The target was the molybdopterin synthase catalytic subunit from Pseudomonadota.

Target sequence: MDIRVQEAAFDLGTEANGFVARQSRMGAVVTFTGIVRDLDDTDLQAMQIEHYPGMTQKALEKIAQEARDRWTLGDVLIIHRYGKLTPDEVIMMVATAARHRADAFQAAEFLMDFLKSRAPFWKKEVTEKGADWVAARDADEDALTRW

Starting minibinder: GEYDLKDVTVKRATFRDPFGRVITARRFDLDVDPELNIAVGTATARFSPDAPPIDVSVHLEYNRRTGELKAVATRGGMVYRAISVELA

Structure prediction before any mutation:
């Protein structure tokens, strides 16, 4: 498994191609990419993402291990950035590899649902009105009930 | 004091979010990962004694060198940092 929490940007194409190239006897790879997008009613200037050094990395390693075991994955890649990100920057990616596509899809969705709801990242949105922490969302918790 | 995470049982903890809201968590069900030196699991938390209970994920790490016990609770994309942890 390759689990990274980093400030530096990363190249989606290089990471995705490298992940696929490392697979043996896997019939499916699923990738997800999260990007910073503008808000519907206020221009987003930046998203500030904080993490808990050490603990956040270990939390991602733990959930990745759970996904690998539950869906018998060949491999998992998670890269998640922290720091100041502006609109259209890539925040993170997940890649899962499995023998069959259903496992790869379900594991990727499981990982994303937990990353959005339960991973220890603090998110603050900076707009022309100021900076506010991102509040808890019921929809993110509702998604977790599937697992 | 110094703790071995594999033998630690949390009785109660309080956590604070970036908005200053406090939750009190009980009924911890944590699994120790000795390779990662963390305990991970769930707890039941409340904003007040009369509030409905909520389920939270908990990540707990003990630093043997400093004696520091670090914990976070998470739910709905919100992260609560521990302000007190009471061990059984």
């Amino acid at each position: 498994m390759d689990i990274r929490v980093q400030e530096a940007a990363f190249d989606l194409g290089t990471e995705a191609n490298g992940f696929v190239a490392r697979q043996s006897r896997m019939g499916a790879v699923v990738t997800f990419t999260g990007i910073v997008r503008d808000l519907d009613d206020t221009d987003l200037q930046a998203m500030q993402i904080e993490h808990y050094p050490g603990m956040t990395q270990k939390a991602l390693e733990k959930i990745a291990q759970e996904a690998r075991d539950r869906w018998t994955l060949g491999d998992v890649l998670i890269i998640h950035r922290y720091g100041k990100l502006t609109p259209d920057e890539v925040i993170m990616m997940v890649a899962t590899a499995a023998r069959h596509r259903a496992d790869a899809f379900q594991a990727a969705e499981f990982l994303m649902d937990f990353l959005k709801s339960r991973a220890p990242f603090w998110k603050k949105e900076v707009t022309e009105k100021g900076a506010d922490w991102v509040a808890a969302r019921d929809a993110d918790e509702d998604a977790l009930t599937r697992w | 004091g110094e703790y071995d995470l594999k033998d630690v049982t949390v009785k109660r903890a309080t956590f604070r979010d970036p908005f200053g809201r406090v939750i009190t968590a009980r009924r911890f069900d944590l699994d120790v990962d000795p390779e990662l030196n963390i305990a991970v699991g769930t707890a039941t938390a409340r904003f007040s004694p009369d509030a409905p209970p909520i389920d939270v994920s908990v990540h707990l790490e003990y630093n043997r060198r400093t004696g520091e016990l670090k914990a976070v609770a998470t739910r709905g994309g919100m992260v609560y940092r521990a302000i007190s942890v009471e061990l059984a």

Nothing here was tested at the bench; the structures and outcomes are all computed predictions.

## Variant 1: E61D

Under E61D, the predicted interaction with the target was unaffected. On binder strand 5, E61 only grazed the target's M55. The shorter aspartate lay against target M55 and K58 and formed a salt bridge with the lysine. Exposed salt bridges often gain little over contact with water, which may explain why. The starting design stayed.

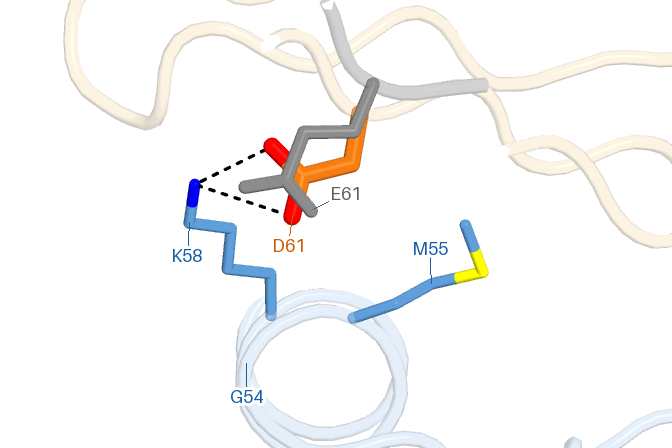
E61D near target G54, M55 and K58, with the old side chain gray, the new one orange and target residues blue. Here and below, any dashes link polar atoms that lie close in one sampled model; the description keeps to bonds found in a majority of the models.

## Variant 2: D55Y/M78I

D55Y/M78I seemed to hurt predicted binding and was dropped. Binder D55 on strand 5 had formed a salt bridge with target R118, while M78 on strand 7 rested on target A135 and A136. The variant could not be placed reliably, so the lost charge, the bulky ring or the branched isoleucine could each have been responsible.

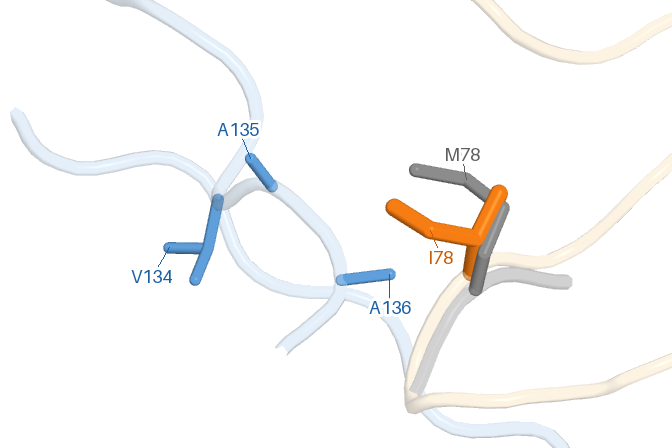
M78I beside target V134, A135 and A136.

## Variant 3: K70A/R81K

From what the model said, K70A/R81K likely had no effect on binding, and it was not kept. Alanine at binder position 70, on strand 6, still touched target Y52. Lysine at 81, on strand 7, met target W122 as arginine had. Apparently neither aromatic contact required the original side chain.

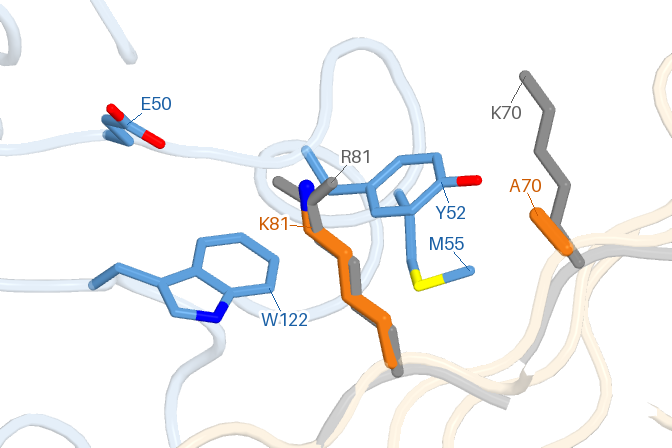
K70A/R81K with target E50, Y52, M55 and W122.

## Variant 4: R81M

Against the target, R81M made for an essentially unchanged binder in the prediction. Methionine preserved the contact with target W122 and also reached Y52. A flexible nonpolar chain generally suits aromatic rings, but the extra contact brought no clear benefit, so arginine remained.

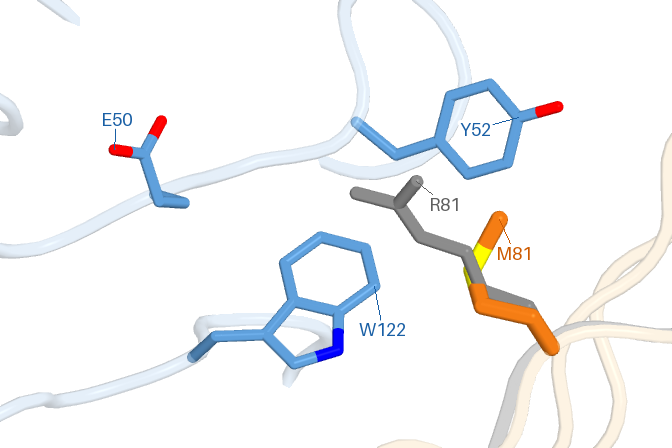
R81M near target E50, Y52 and W122.

## Variant 5: I38W/A71T

With I38W/A71T, the modelled interaction was about the same, and neither substitution was carried forward. Tryptophan on binder strand 4 leaned on target K58 just as isoleucine had, so its bulk found no new partner. Binder position 71, on strand 6, hardly reached target M55 with either side chain.

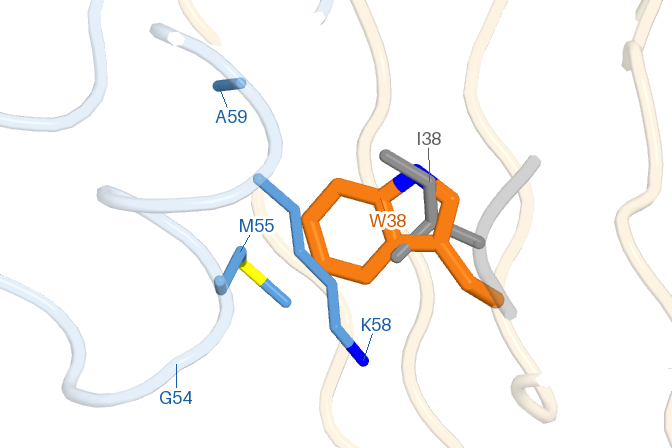
I38W with target G54, M55, K58 and A59.

## Variant 6: R75E

R75E appeared to hurt predicted binding badly and was discarded. Binder R75, on strand 6, had packed against target E141 and formed a salt bridge with it, despite sitting near the positive target R118. Glutamate gave no trustworthy pose. Plausibly, turning the attraction to E141 into repulsion outweighed any relief near R118.

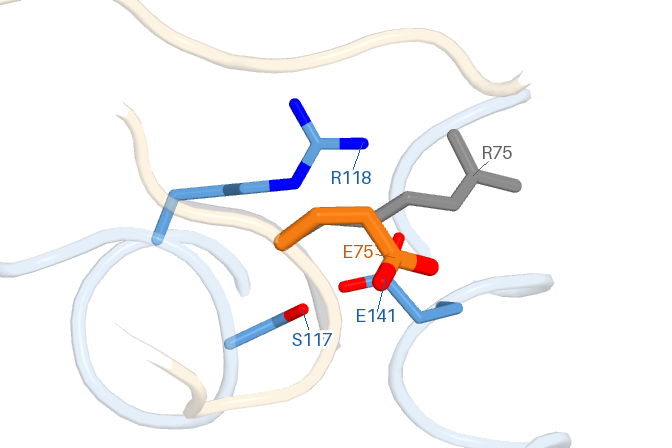
R75E among target S117, R118 and E141.

## Variant 7: R81K

According to the model, R81K alone likely made no difference to binding. Lysine lay against target W122 as arginine did, consistent with both offering the ring a long aliphatic stem. The starting sequence was still the best design so far.

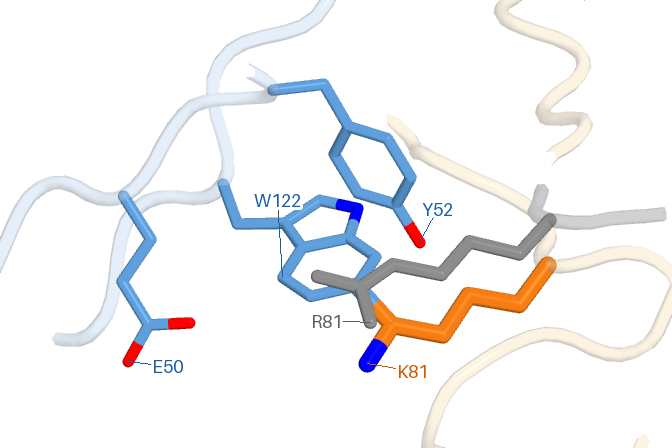
R81K beside target E50, Y52 and W122.

## Variant 8: L36D/D55S

L36D/D55S made for a better predicted binder and became the best design so far. In a binder loop, L36 had simply rested on target K58; aspartate kept that contact and added a salt bridge. Binder S55 gave up the salt bridge to target R118 but hydrogen-bonded to it through its own backbone. Elsewhere, binder V40 gained contact with target K58, and binder V72 lost target W122. Pairing the lysine with an acid is an attractive explanation, but neither substitution was tried alone.

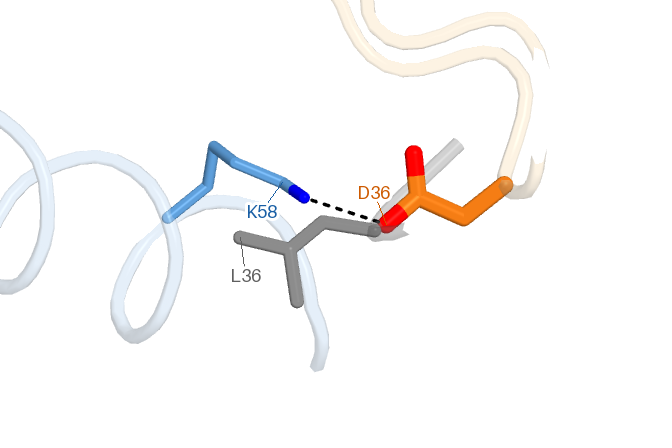
L36D next to target K58, with the old binder laid onto the new pose.

## Variant 9: G77Q

Under G77Q, the predicted interaction was strongly disfavoured, so glycine stayed. This binder loop residue had shared a backbone-to-backbone hydrogen bond with target S117, and the variant had no dependable placement. Glycine permits close approach and unusual backbone angles, either of which glutamine may have prevented.

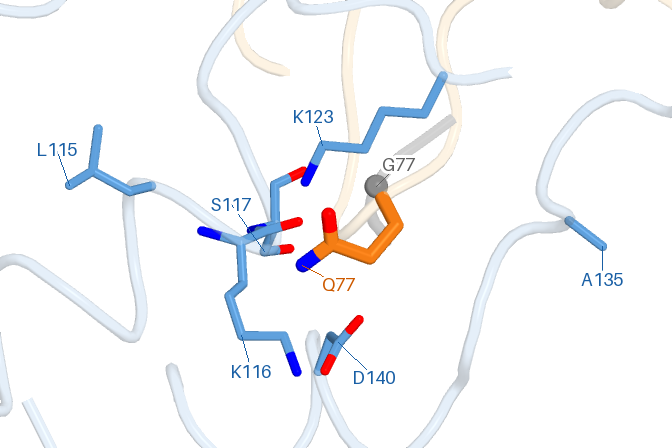
G77Q laid onto the earlier design's pose, near target K116, S117, A135 and D140.

## Variant 10: I38V/E61D

I38V/E61D seemed to weaken computed binding and was set aside. Binder I38 had covered target G54 and K58, whereas valine reached only K58. Binder E61 now rested on target M55, which aspartate merely brushed. Binder D33 and V40 also lost packing against K58, although V72 gained target M55 and W122, and R81 bridged to target E50. Since E61D had been neutral in the starting design, the cause may have been the valine, or shortening both side chains in this new background.

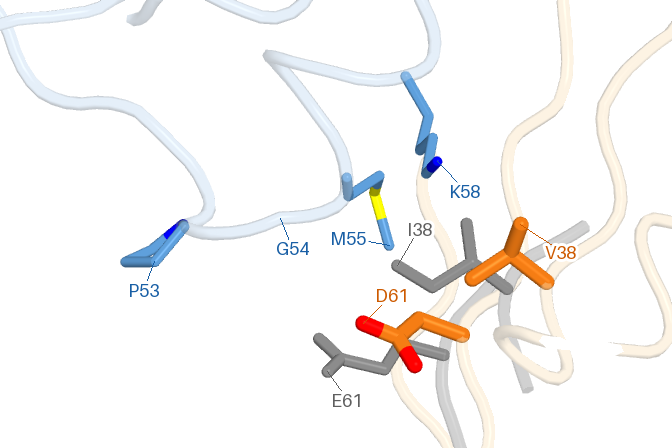
I38V/E61D with target P53, G54, M55 and K58.

## Variant 11: R81I

The model suggested that R81I likely diminished binding, and it was rejected. In the best design so far, R81 hydrogen-bonded to target Y52 and lay against W122; isoleucine retained only W122. Farther away, binder D33 lost its salt bridge to target K58 and binder I38 lost target G54, while binder P18, H59 and V72 gained contacts. These scattered shifts did not single out a cause.

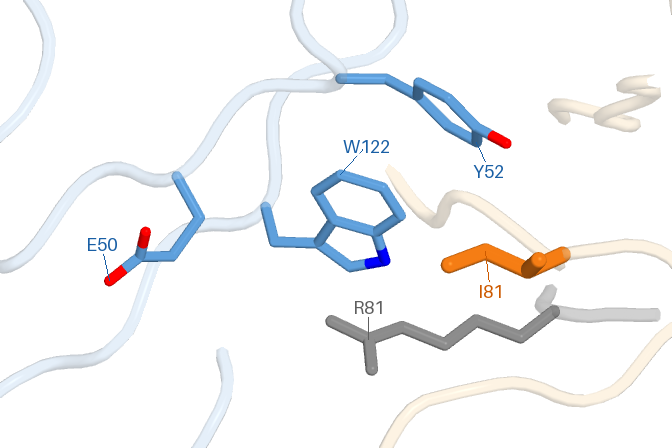
R81I near target E50, Y52 and W122.

## Variant 12: P18N/V40E

P18N/V40E made for a far worse binder in the model, with no reliable pose, and was not kept. Binder loop residue P18 had sat against target W133, and V40 on strand 4 against target K58 and K62. Both substitutions made nonpolar contacts polar. Perhaps the tryptophan needed the proline ring, or the lysine stems preferred valine to a charge, but the effects could not be separated.

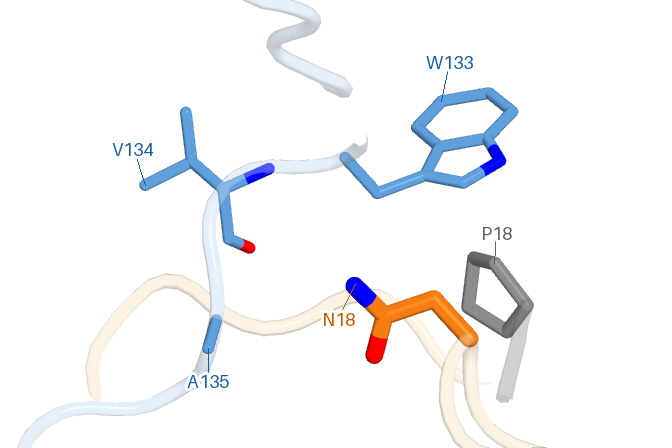
P18N laid onto the earlier design's pose, beside target W133, V134 and A135.

## Variant 13: L60M/K70Q

Under L60M/K70Q, the computed interaction was favoured, and both substitutions were carried forward. Binder position 60, on strand 5, scarcely touched target M55 before or after. Binder K70 had packed against target Y52, while glutamine only skimmed Y52 and M55. The contacts did not explain the gain, and neither substitution could be credited individually.

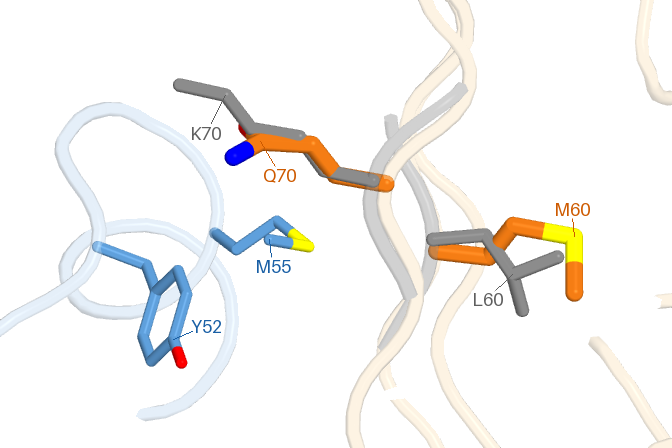
L60M/K70Q with target Y52 and M55.

## Variant 14: H59F

H59F seemed to help predicted binding greatly, giving a new best design so far. On binder strand 5, histidine and phenylalanine contacted the same target residues: M55, A59 and P120. All three are nonpolar, so the gain probably came from a better chemical match. Phenylalanine offers a slightly larger hydrophobic ring without burying nitrogens that need hydrogen-bond partners.

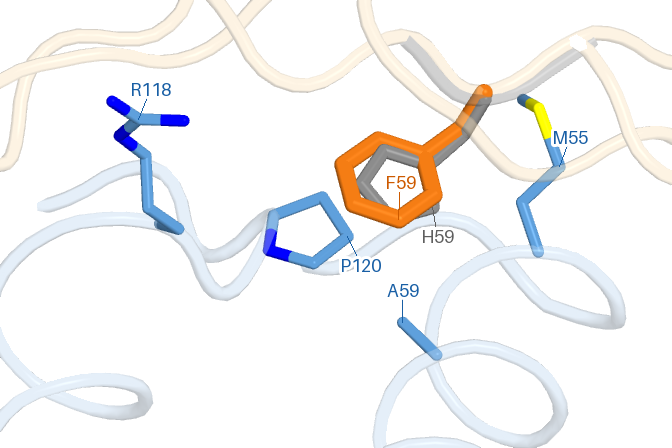
H59F among target M55, A59, R118 and P120.

## Variant 15: R81V

Going by the model, R81V likely left binding unchanged, and arginine was retained. Valine kept the contact with target W122 and lost the hydrogen bond to Y52. Isoleucine had done the same in an earlier background and fared worse, so that bond alone did not account for the results at this position.

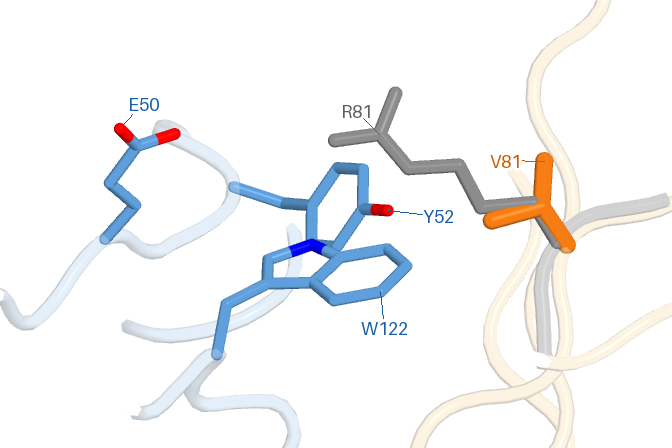
R81V beside target E50, Y52 and W122.

## Variant 16: D33L/G76L

D33L/G76L made for a much worse predicted binder and was dropped. Leucine at binder position 33, on strand 3, lost the salt bridge to target K58 and hardly touched it. Binder loop residue G76 had used its backbone to hydrogen-bond with target S117, R137 and E141. Leucine there bonded to A136 and E141 and packed against the latter, but lost S117 and R137. Binder I38, V40 and E61 also shed contacts, while D31 and D36 gained some. The missing charge, the disturbed loop or both could have been to blame.

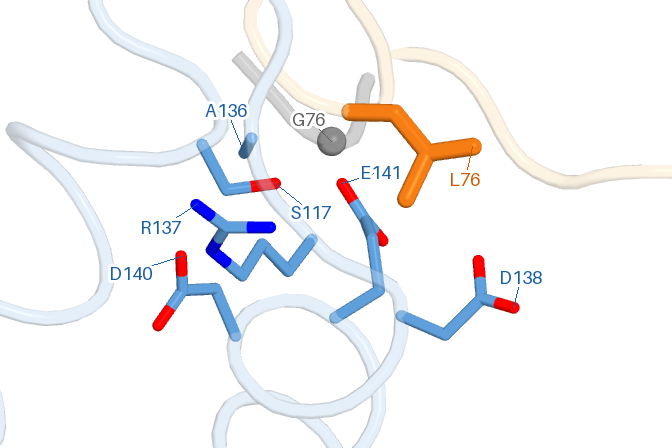
G76L with target S117, A136, R137 and E141.

## The overall best design

The best design carried L36D/D55S/H59F/L60M/K70Q. It was predicted to bind far better than the start, with a confidently modelled interface.

Final sequence: GEYDLKDVTVKRATFRDPFGRVITARRFDLDVDPEDNIAVGTATARFSPDAPPISVSVFMEYNRRTGELQAVATRGGMVYRAISVELA

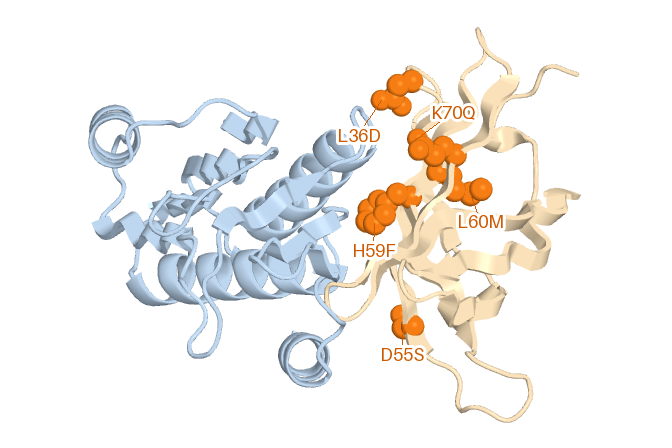
The whole final complex, with the target pale blue, the binder pale orange and side chains that differ from the start as orange spheres.

## What this target wanted

The predictions most clearly favoured a hydrophobic ring at binder position 59, against target M55, A59 and P120. Around target K58 and K62, they favoured a design with acids at binder positions 31, 33 and 36 and nonpolar side chains at 38 and 40. Binder D36, S55, M60 and Q70 arrived in pairs, so their individual worth remained uncertain.

The rest of the modelled interface placed binder P18 and F19 on target W133, binder V72 and V79 on target Y52, and binder M78 on target A135 and A136. The small hydroxyl residues S57 and T74 hydrogen-bonded to target R118. Binder position 81 tolerated lysine, methionine or valine beside target W122, though none beat arginine and isoleucine did worse.

The predictions also favoured leaving binder R75, G76 and G77 intact, with a positive charge for target E141 and two glycines for close backbone hydrogen bonding. They argued against an acid at 75 or a large side chain at 77 and, on the weaker evidence of paired substitutions, against bulk at 76 or polar residues at 18 and 40.